The target is the bacterial small ribosomal subunit protein bS16, a part of the ribosome, and the binder is a nanobody. Residues are numbered sequentially along each chain, not by an antibody scheme.

Target sequence: MAVHLRLARTGRHKRPMYRVVAADSRKARDGRFLEILGIFDPLKEAGVPELKQERVLNWLRHGAQPTVTVRTLLRRAGVWKQFEAEKAAQKKASAKS

Starting nanobody: QVQLQESGGGLVQPGGSLRLSCAASGRSFSDYNMSWFRQAPGKEREFVAVAHPFFNLPFYADSVQGRFTVSRDDAKNTVYLQMNSLKPEDTAVYYCAISDDDVDPLDVIYWGQGTQVTVSS

The site on the target combines a strand region (Arg6 to Arg9, with Tyr18 nearby), loop residues such as Pro42 and Thr67, and a helix running from Val68 to Arg76. It therefore offers positive charge, small polar threonines and greasy patches side by side.

In the starting nanobody, CDR3 brings acids to the strand: the side chains of Asp101 and Asp102 hydrogen-bond to the backbone of target Arg9 and Leu7, and Asp107 forms a salt bridge with target Arg6. CDR2 brings mostly aromatics, with Phe54 against Arg9, Pro16, Tyr18 and Pro42, and Phe59 against Val68 and Thr72. Asp31 in CDR1 pairs with target Arg9.

Structures and binding outcomes alike are computed here, not measured, so experiments could disagree. Each variant is compared with the template, the best design so far.

## Variant 1: positions 52 and 106

The edits are histidine 52 to phenylalanine in CDR2 and leucine 106 to serine in CDR3. Together they are favored by the calculation, and both enter the template. His52 hydrogen-bonds to target Thr69; Phe52 gives that up and rests on Leu7 and Tyr18 instead. Position 106 has no steady target contact before or after. A nonpolar ring probably suits Leu7 and Tyr18, though the pair is not tested separately.

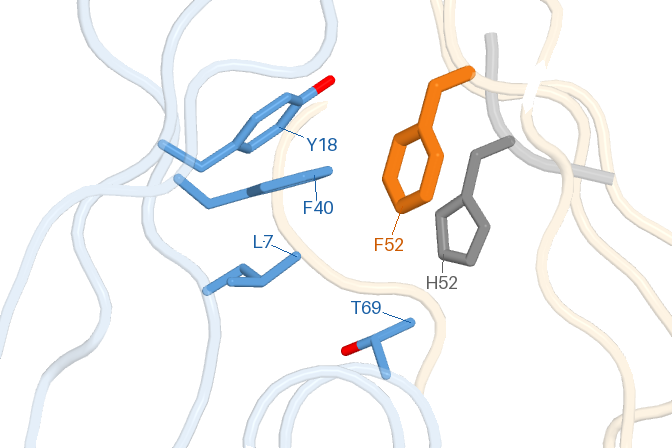
Histidine 52 to phenylalanine, with the old side chain gray, the new one orange and target residues Leu7, Tyr18, Phe40 and Thr69 blue. These views use one predicted model apiece and draw its polar contacts as dashes; the description keeps to bonds found in a majority of the models.

## Variant 2: position 59

The edit is phenylalanine 59 to leucine, in CDR2. By the model, this variant is less likely to bind, and the template stays as it was. Phe59 touches target Phe40, Thr69, Thr72, Leu73 and Arg76, whereas Leu59 keeps only the two threonines. The smaller, non-aromatic side chain probably covers too little of the helix.

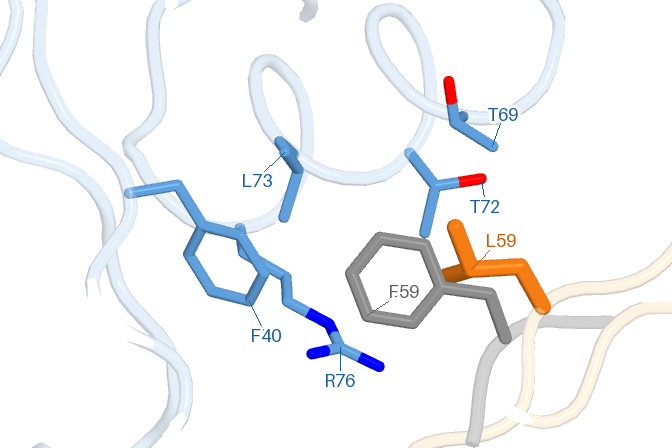
Phenylalanine 59 to leucine, with target residues Phe40, Thr69, Thr72, Leu73 and Arg76.

## Variant 3: position 103

The edit is valine 103 to methionine, in CDR3. It is predicted to diminish binding, so valine remains. Val103 only grazes target Val68 and Thr69. Met103 settles against Thr69, but Phe52 loses its contact with Leu7. The longer side chain may disturb its surroundings more than its own contact repays.

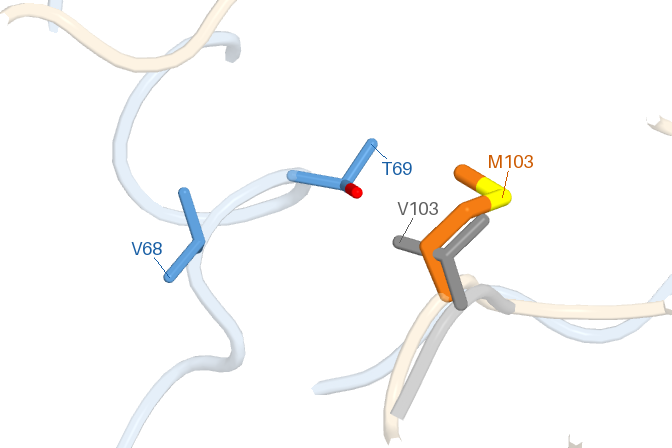
Valine 103 to methionine, with target residues Val68 and Thr69.

## Variant 4: positions 55, 59, 100 and 101

Four edits come together: phenylalanine 55 to methionine and phenylalanine 59 to tyrosine in CDR2, and aspartate 100 to tryptophan and aspartate 101 to asparagine in CDR3. The set is far inferior by the score, and none of it is kept. In the template, Phe55 packs against target Pro42 and Leu43, Phe59 covers the helix, and Asp101 hydrogen-bonds to the backbone of Arg9. Asp100 is only marginally in contact. The model finds no reliable placement for the variant, so its contacts cannot be read and no single edit can be blamed.

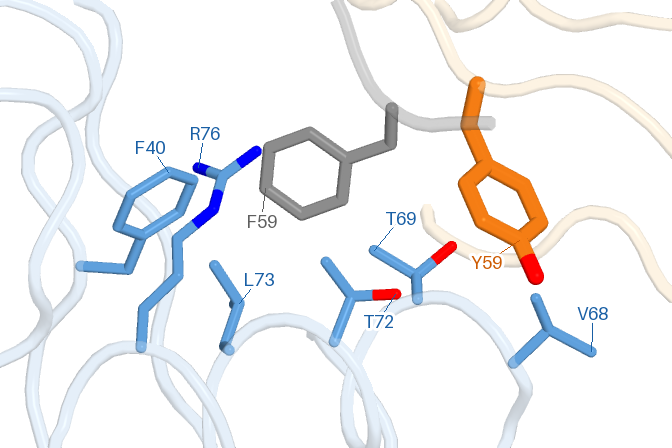
Phenylalanine 59 to tyrosine, with target residues Phe40, Val68, Thr69, Thr72, Leu73 and Arg76.

## Variant 5: positions 32, 52, 54 and 107

Here tyrosine 32 becomes phenylalanine in CDR1, phenylalanine 52 becomes tyrosine and phenylalanine 54 becomes leucine in CDR2, and aspartate 107 becomes glutamate in CDR3. The calculation disfavors the combination, and the template is unchanged. Tyr52 keeps Leu7 and Tyr18 and adds Pro42 and Thr69. Leu54 trades Lys14 for Leu43 while holding Pro16. Position 32 makes no steady contact either way. The clearest loss is at 107, where the aspartate's salt bridge with target Arg6 fades to a glancing touch; this may contribute, but the edits are not separated.

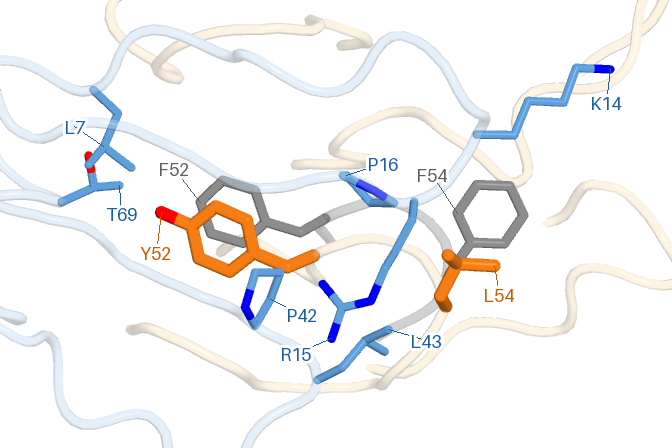
Phenylalanine 52 to tyrosine and phenylalanine 54 to leucine, with target residues Leu7, Lys14, Arg15, Pro16, Pro42, Leu43 and Thr69.

## Variant 6: position 59

The edit is phenylalanine 59 to tyrosine, now on its own. The result is inferior by the score, and phenylalanine stays. Tyr59 retains only Thr72 of the old contacts. Elsewhere, Phe52 loses Leu7, Phe55 loses Leu43 and Asp62 loses its salt bridge with Arg75, while Asp107 gains one with Arg29. Tyrosine keeps the ring but adds a polar hydroxyl, which probably fits this mostly nonpolar contact less well.

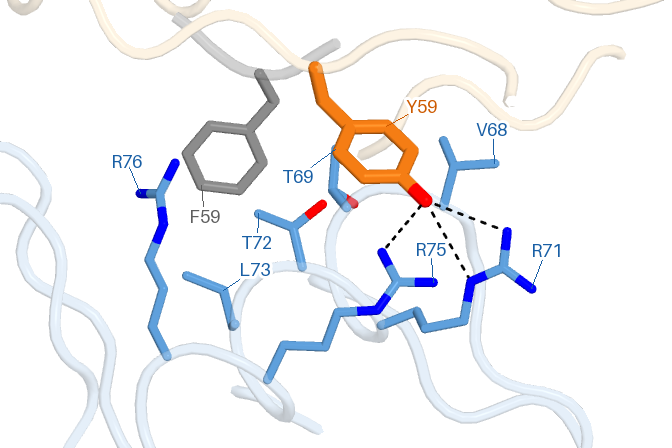
Phenylalanine 59 to tyrosine, with target residues Val68, Thr69, Arg71, Thr72, Leu73, Arg75 and Arg76.

## Variant 7: positions 52, 57, 101 and 107

The edits are phenylalanine 52 to isoleucine and leucine 57 to phenylalanine in CDR2, with aspartate 101 to glutamate and aspartate 107 to tyrosine in CDR3. This set is predicted to diminish binding and is not carried forward. Phe57 gains target Phe40, Gly47 and Arg76, and Tyr107 gains a hydrogen bond to Arg6 plus packing on Arg6, Ala28 and Arg29. Against that, Ile52 loses Leu7, Glu101 swaps its hydrogen bond to the Arg9 backbone for a salt bridge with Arg6, and Asp107's salt bridge is gone. New contacts do not guarantee a better prediction, and the contacts alone cannot say which edit costs most.

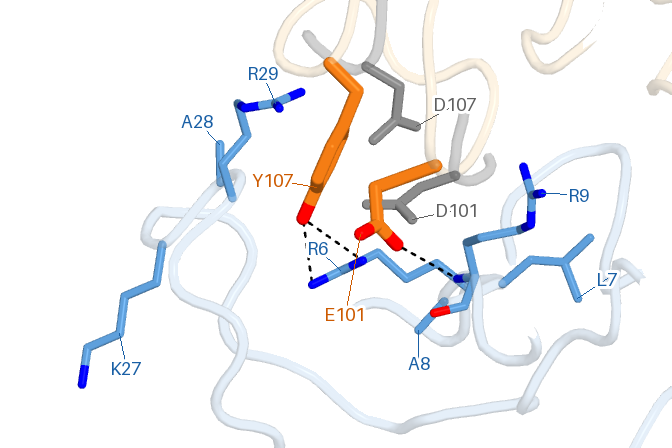
Aspartate 101 to glutamate and aspartate 107 to tyrosine, with target residues Arg6, Leu7, Ala8, Arg9, Lys27, Ala28 and Arg29.

## Variant 8: position 52

The edit is phenylalanine 52 to tyrosine, in CDR2. By the model, it is less likely to bind than the template, which keeps its phenylalanine. Tyr52 stays on target Tyr18 and gains a hydrogen bond to Thr69, but loses Leu7. Contacts by Phe59, Asp102 and Asp104 also thin out. The added polarity probably does not make up for the lost nonpolar contact.

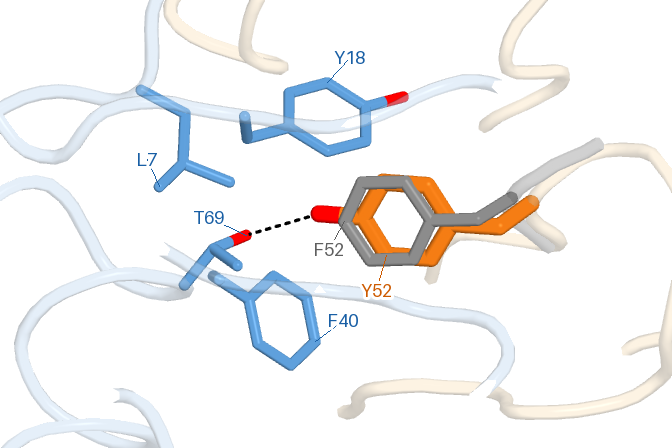
Phenylalanine 52 to tyrosine, with target residues Leu7, Tyr18, Phe40 and Thr69.

## Variant 9: position 101

The edit is aspartate 101 to glutamate, in CDR3. The score barely separates it from the template, and aspartate is retained. Glu101 still hydrogen-bonds to the backbone of target Arg9 and also packs against Ala8 and Arg9, while Val103 gains Thr69. Both side chains are acidic, which probably explains why the exchange is tolerated.

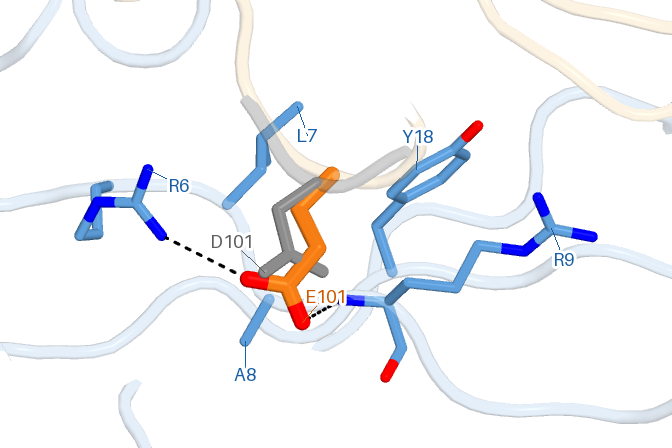
Aspartate 101 to glutamate, with target residues Arg6, Leu7, Ala8, Arg9 and Tyr18.

## Variant 10: positions 100 and 102

Two CDR3 edits are paired: aspartate 100 to leucine and aspartate 102 to leucine. The calculation strongly disfavors them, and both aspartates stay. Asp100 has little contact to lose. Asp102 has much: it hydrogen-bonds to the backbone of target Leu7 and to Thr67 and Thr69, and packs on Arg6, Leu7 and Thr67. Leucine cannot make such hydrogen bonds through its side chain, a likely part of the problem, although the model gives no dependable pose to confirm it.

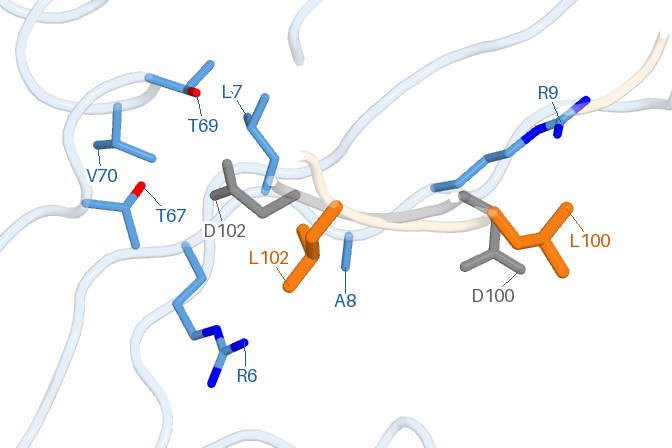
Aspartate 100 to leucine and aspartate 102 to leucine, with target residues Arg6, Leu7, Ala8, Arg9, Thr67, Thr69 and Val70.

## Variant 11: positions 31, 33, 100 and 103

The edits are aspartate 31 to arginine and asparagine 33 to methionine in CDR1, and aspartate 100 to phenylalanine and valine 103 to glutamine in CDR3. The set is predicted to diminish binding greatly, and the template stands. Before the change, residue 31 hydrogen-bonds through its own backbone to target Arg9, and Asn33 hydrogen-bonds to Tyr18. Positions 100 and 103 are peripheral. Arginine 31 would put positive charge near Arg9, a plausible penalty, but the variant's pose is too uncertain to assign blame.

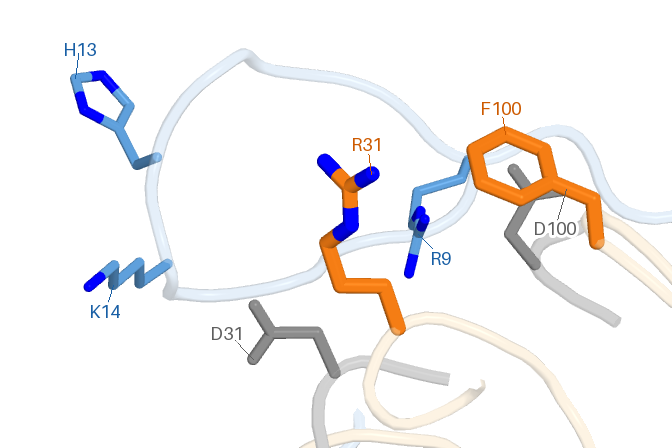
Aspartate 31 to arginine and aspartate 100 to phenylalanine, with target residues Arg9, His13 and Lys14.

## Variant 12: positions 31, 54, 59 and 102

This variant takes aspartate 31 to tyrosine in CDR1, phenylalanine 54 to isoleucine and phenylalanine 59 to proline in CDR2, and aspartate 102 to glutamine in CDR3. By the model, it is much less likely to bind, and nothing is adopted. The edits strike the contact with Arg9, the packing of Phe54 on Lys14 and Pro16, the helix contacts of Phe59 and the hydrogen bonds of Asp102. No trustworthy arrangement emerges, and the four effects cannot be told apart.

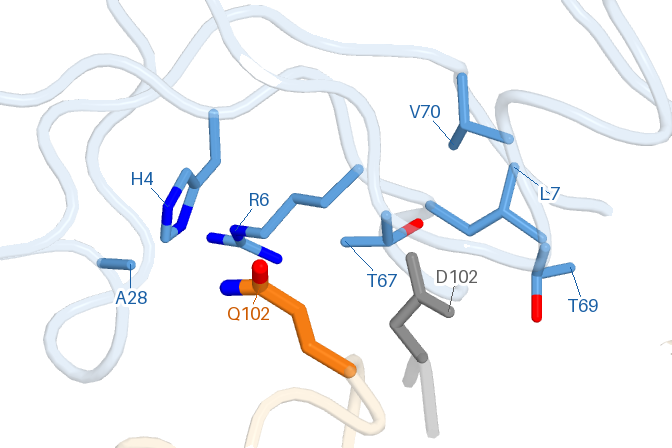
Aspartate 102 to glutamine, with target residues His4, Arg6, Leu7, Ala28, Thr67, Thr69 and Val70.

## Variant 13: position 102

The edit is aspartate 102 to glutamate, in CDR3. It is inferior by the score, so aspartate stays. Glu102 keeps the hydrogen bonds to the Leu7 backbone, Thr67 and Thr69, and even adds packing on Thr69. The only listed loss is Asp104's contact with Thr67. The contacts hardly explain the result; the extra length may simply fit less well.

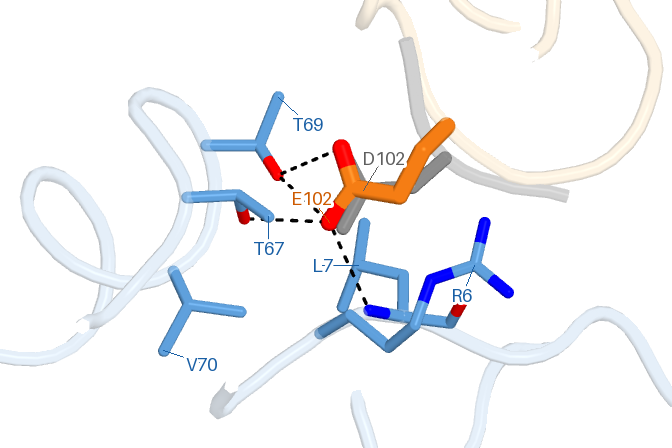
Aspartate 102 to glutamate, with target residues Arg6, Leu7, Thr67, Thr69 and Val70.

## Variant 14: positions 55, 100, 102 and 104

The edits are phenylalanine 55 to leucine in CDR2, with aspartate 100 to asparagine, aspartate 102 to proline and aspartate 104 to glutamate in CDR3. The combination is heavily disfavored by the calculation and is dropped. In the template, Phe55 sits on target Pro42 and Leu43, and Asp104 on Thr67. Proline 102 cannot replace the aspartate side chain's hydrogen bonds, which probably matters, but no edit is isolated and the binding pose is unresolved.

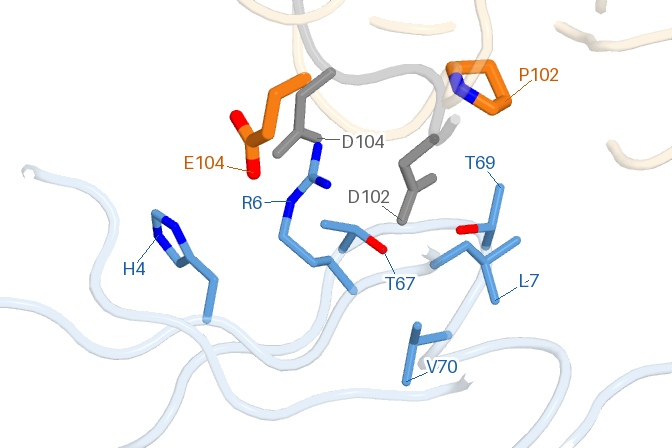
Aspartate 102 to proline and aspartate 104 to glutamate, with the variant laid onto the earlier design's pose and target residues His4, Arg6, Leu7, Thr67, Thr69 and Val70.

## Variant 15: position 58

The edit is proline 58 to threonine, in CDR2. It is predicted to boost binding, and Thr58 joins the template. Residue 58 itself merely brushes target Arg76 in both designs. Around it, Phe52 gains Thr69, Phe55 gains Arg15 and Asp62 gains a salt bridge with Arg71, while Phe59 loses Phe40 and Asp104 loses Thr67. Any benefit is probably indirect, since the edited residue gains no contact.

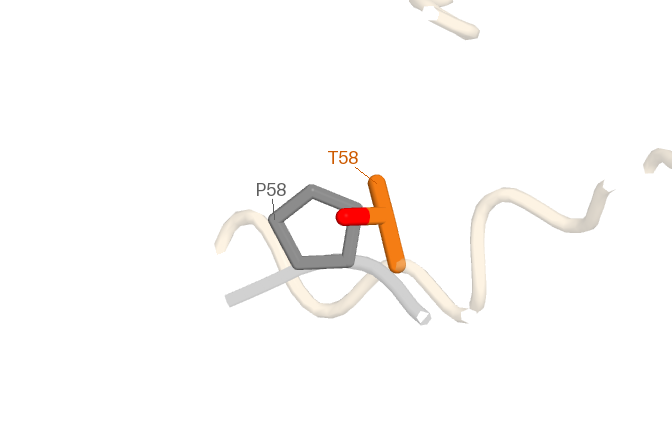
Proline 58 to threonine, with no target residue close enough to be drawn.

## Variant 16: positions 55, 56, 100 and 103

Four edits are made: phenylalanine 55 to lysine and asparagine 56 to glycine in CDR2, and aspartate 100 to arginine and valine 103 to alanine in CDR3. The set is superior by the score, and all four enter the template. Surprisingly, the edited residues gain nothing visible. Lys55 gives up Arg15, Pro16, Pro42 and Leu43, Ala103 loses a faint touch on Thr69, and Arg100 lies near the like-charged Arg9. Unedited Phe54, however, gains Tyr18, Pro42 and Leu43 as it leaves Lys14. The contacts do not settle why the set is preferred.

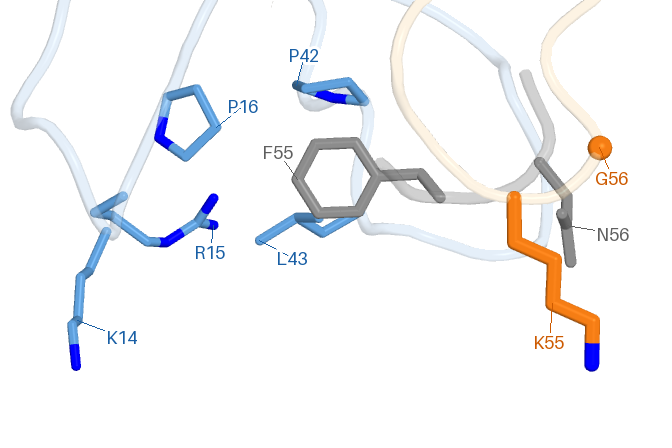
Phenylalanine 55 to lysine and asparagine 56 to glycine, with target residues Lys14, Arg15, Pro16, Pro42 and Leu43.

## Variant 17: positions 33, 57, 101 and 104

The edits are asparagine 33 to alanine in CDR1, leucine 57 to isoleucine in CDR2, and aspartate 101 to lysine and aspartate 104 to asparagine in CDR3. By the model, this variant is far less likely to bind, and the template holds. Asp101 there forms a salt bridge with target Arg6 and hydrogen-bonds to the Arg9 backbone; Leu57 packs on Phe40 and Pro42. Lysine 101 reverses the charge beside arginines, a likely handicap, though its share cannot be separated and no firm pose is available.

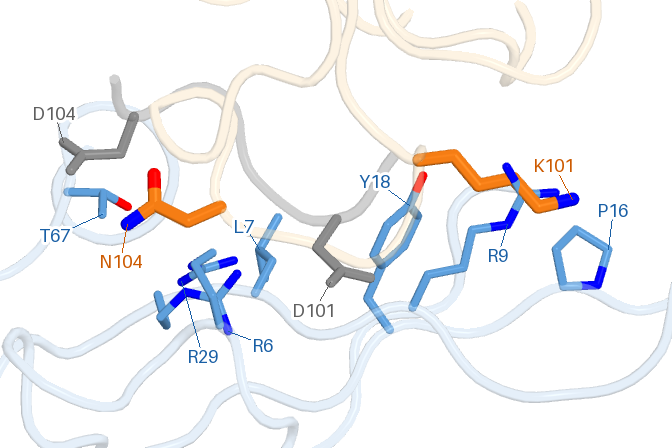
Aspartate 101 to lysine and aspartate 104 to asparagine, with the variant laid onto the earlier design's pose and target residues Arg6, Leu7, Arg9, Pro16, Tyr18, Arg29 and Thr67.

## Variant 18: position 102

The edit is aspartate 102 to serine, in CDR3, made alone. It is predicted to diminish binding severely, and aspartate is kept. Serine is polar and can hydrogen-bond, but it is shorter and uncharged. Losing the acid beside target Arg6 probably hurts, although the model offers no clear pose in which to check.

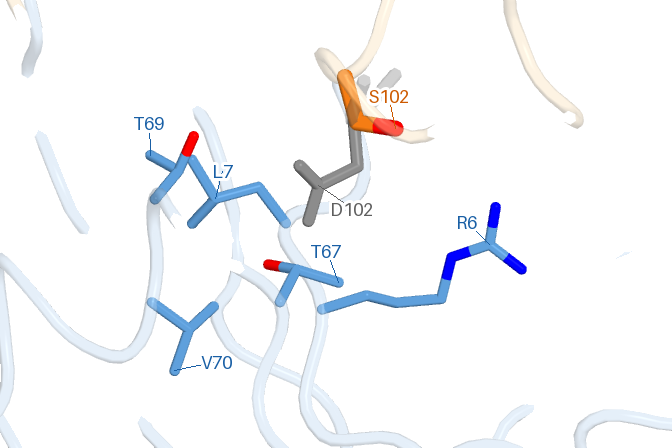
Aspartate 102 to serine, with target residues Arg6, Leu7, Thr67, Thr69 and Val70.

## Variant 19: positions 59 and 102

The edits are phenylalanine 59 to tyrosine in CDR2 and aspartate 102 to tyrosine in CDR3. The pair is far inferior by the score, and neither is retained. Phe59 packs on target Thr69, Thr72 and Leu73, while Asp102 anchors the strand and Thr67. Tyrosine 102 is bulky and lacks the acid's charge, a probable cause, but the two edits are not separated here and the pose is unreliable.

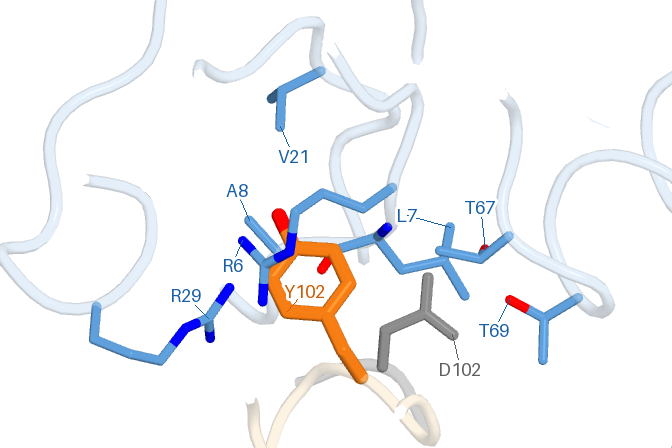
Aspartate 102 to tyrosine, with the variant laid onto the earlier design's pose and target residues Arg6, Leu7, Ala8, Val21, Arg29, Thr67 and Thr69.

## The best design

The overall best is the template set by variant 16, and the calculation favors it strongly over the starting nanobody. It carries Phe52, Lys55, Gly56, Thr58, Arg100, Ala103 and Ser106.

Final nanobody: QVQLQESGGGLVQPGGSLRLSCAASGRSFSDYNMSWFRQAPGKEREFVAVAFPFKGLTFYADSVQGRFTVSRDDAKNTVYLQMNSLKPEDTAVYYCAISRDDADPSDVIYWGQGTQVTVSS

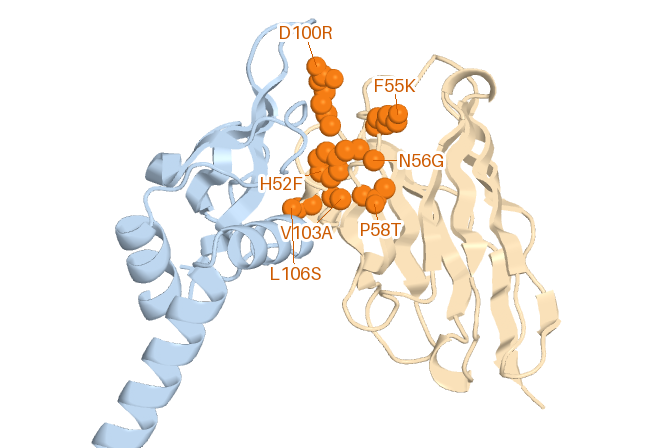
The whole final complex, with the target pale blue, the binder pale orange and the side chains that differ from the start shown as orange spheres.

## What this target wants from a binder

The predictions favor acids in CDR3 facing the arginine-bearing strand. Position 102 is the most demanding: aspartate is preferred, glutamate is worse, and serine alone is far worse. Every other replacement there also fails badly, though always in company. Position 101 accepts aspartate or glutamate about equally. Aspartate 107 pairs with Arg6, and both sets that replace it score worse, without isolating its role.

CDR2 should supply nonpolar aromatics. Phenylalanine 59 suits the helix better than leucine or tyrosine, each tested alone. Phenylalanine 52 suits Leu7 and Tyr18 better than tyrosine, even though tyrosine gains a hydrogen bond. Phenylalanine 54 covers Pro16, Tyr18, Pro42 and Leu43, but its replacements are tested only in mixed sets.

The edges are more permissive. Threonine 58 helps by itself, and lysine 55, glycine 56, arginine 100 and alanine 103 are favored as a group, so their separate merits remain unknown. Methionine at 103 is best avoided. Above all, the predictions advise against removing the acid at 102 or adding polarity at 52 and 59 merely to gain a hydrogen bond.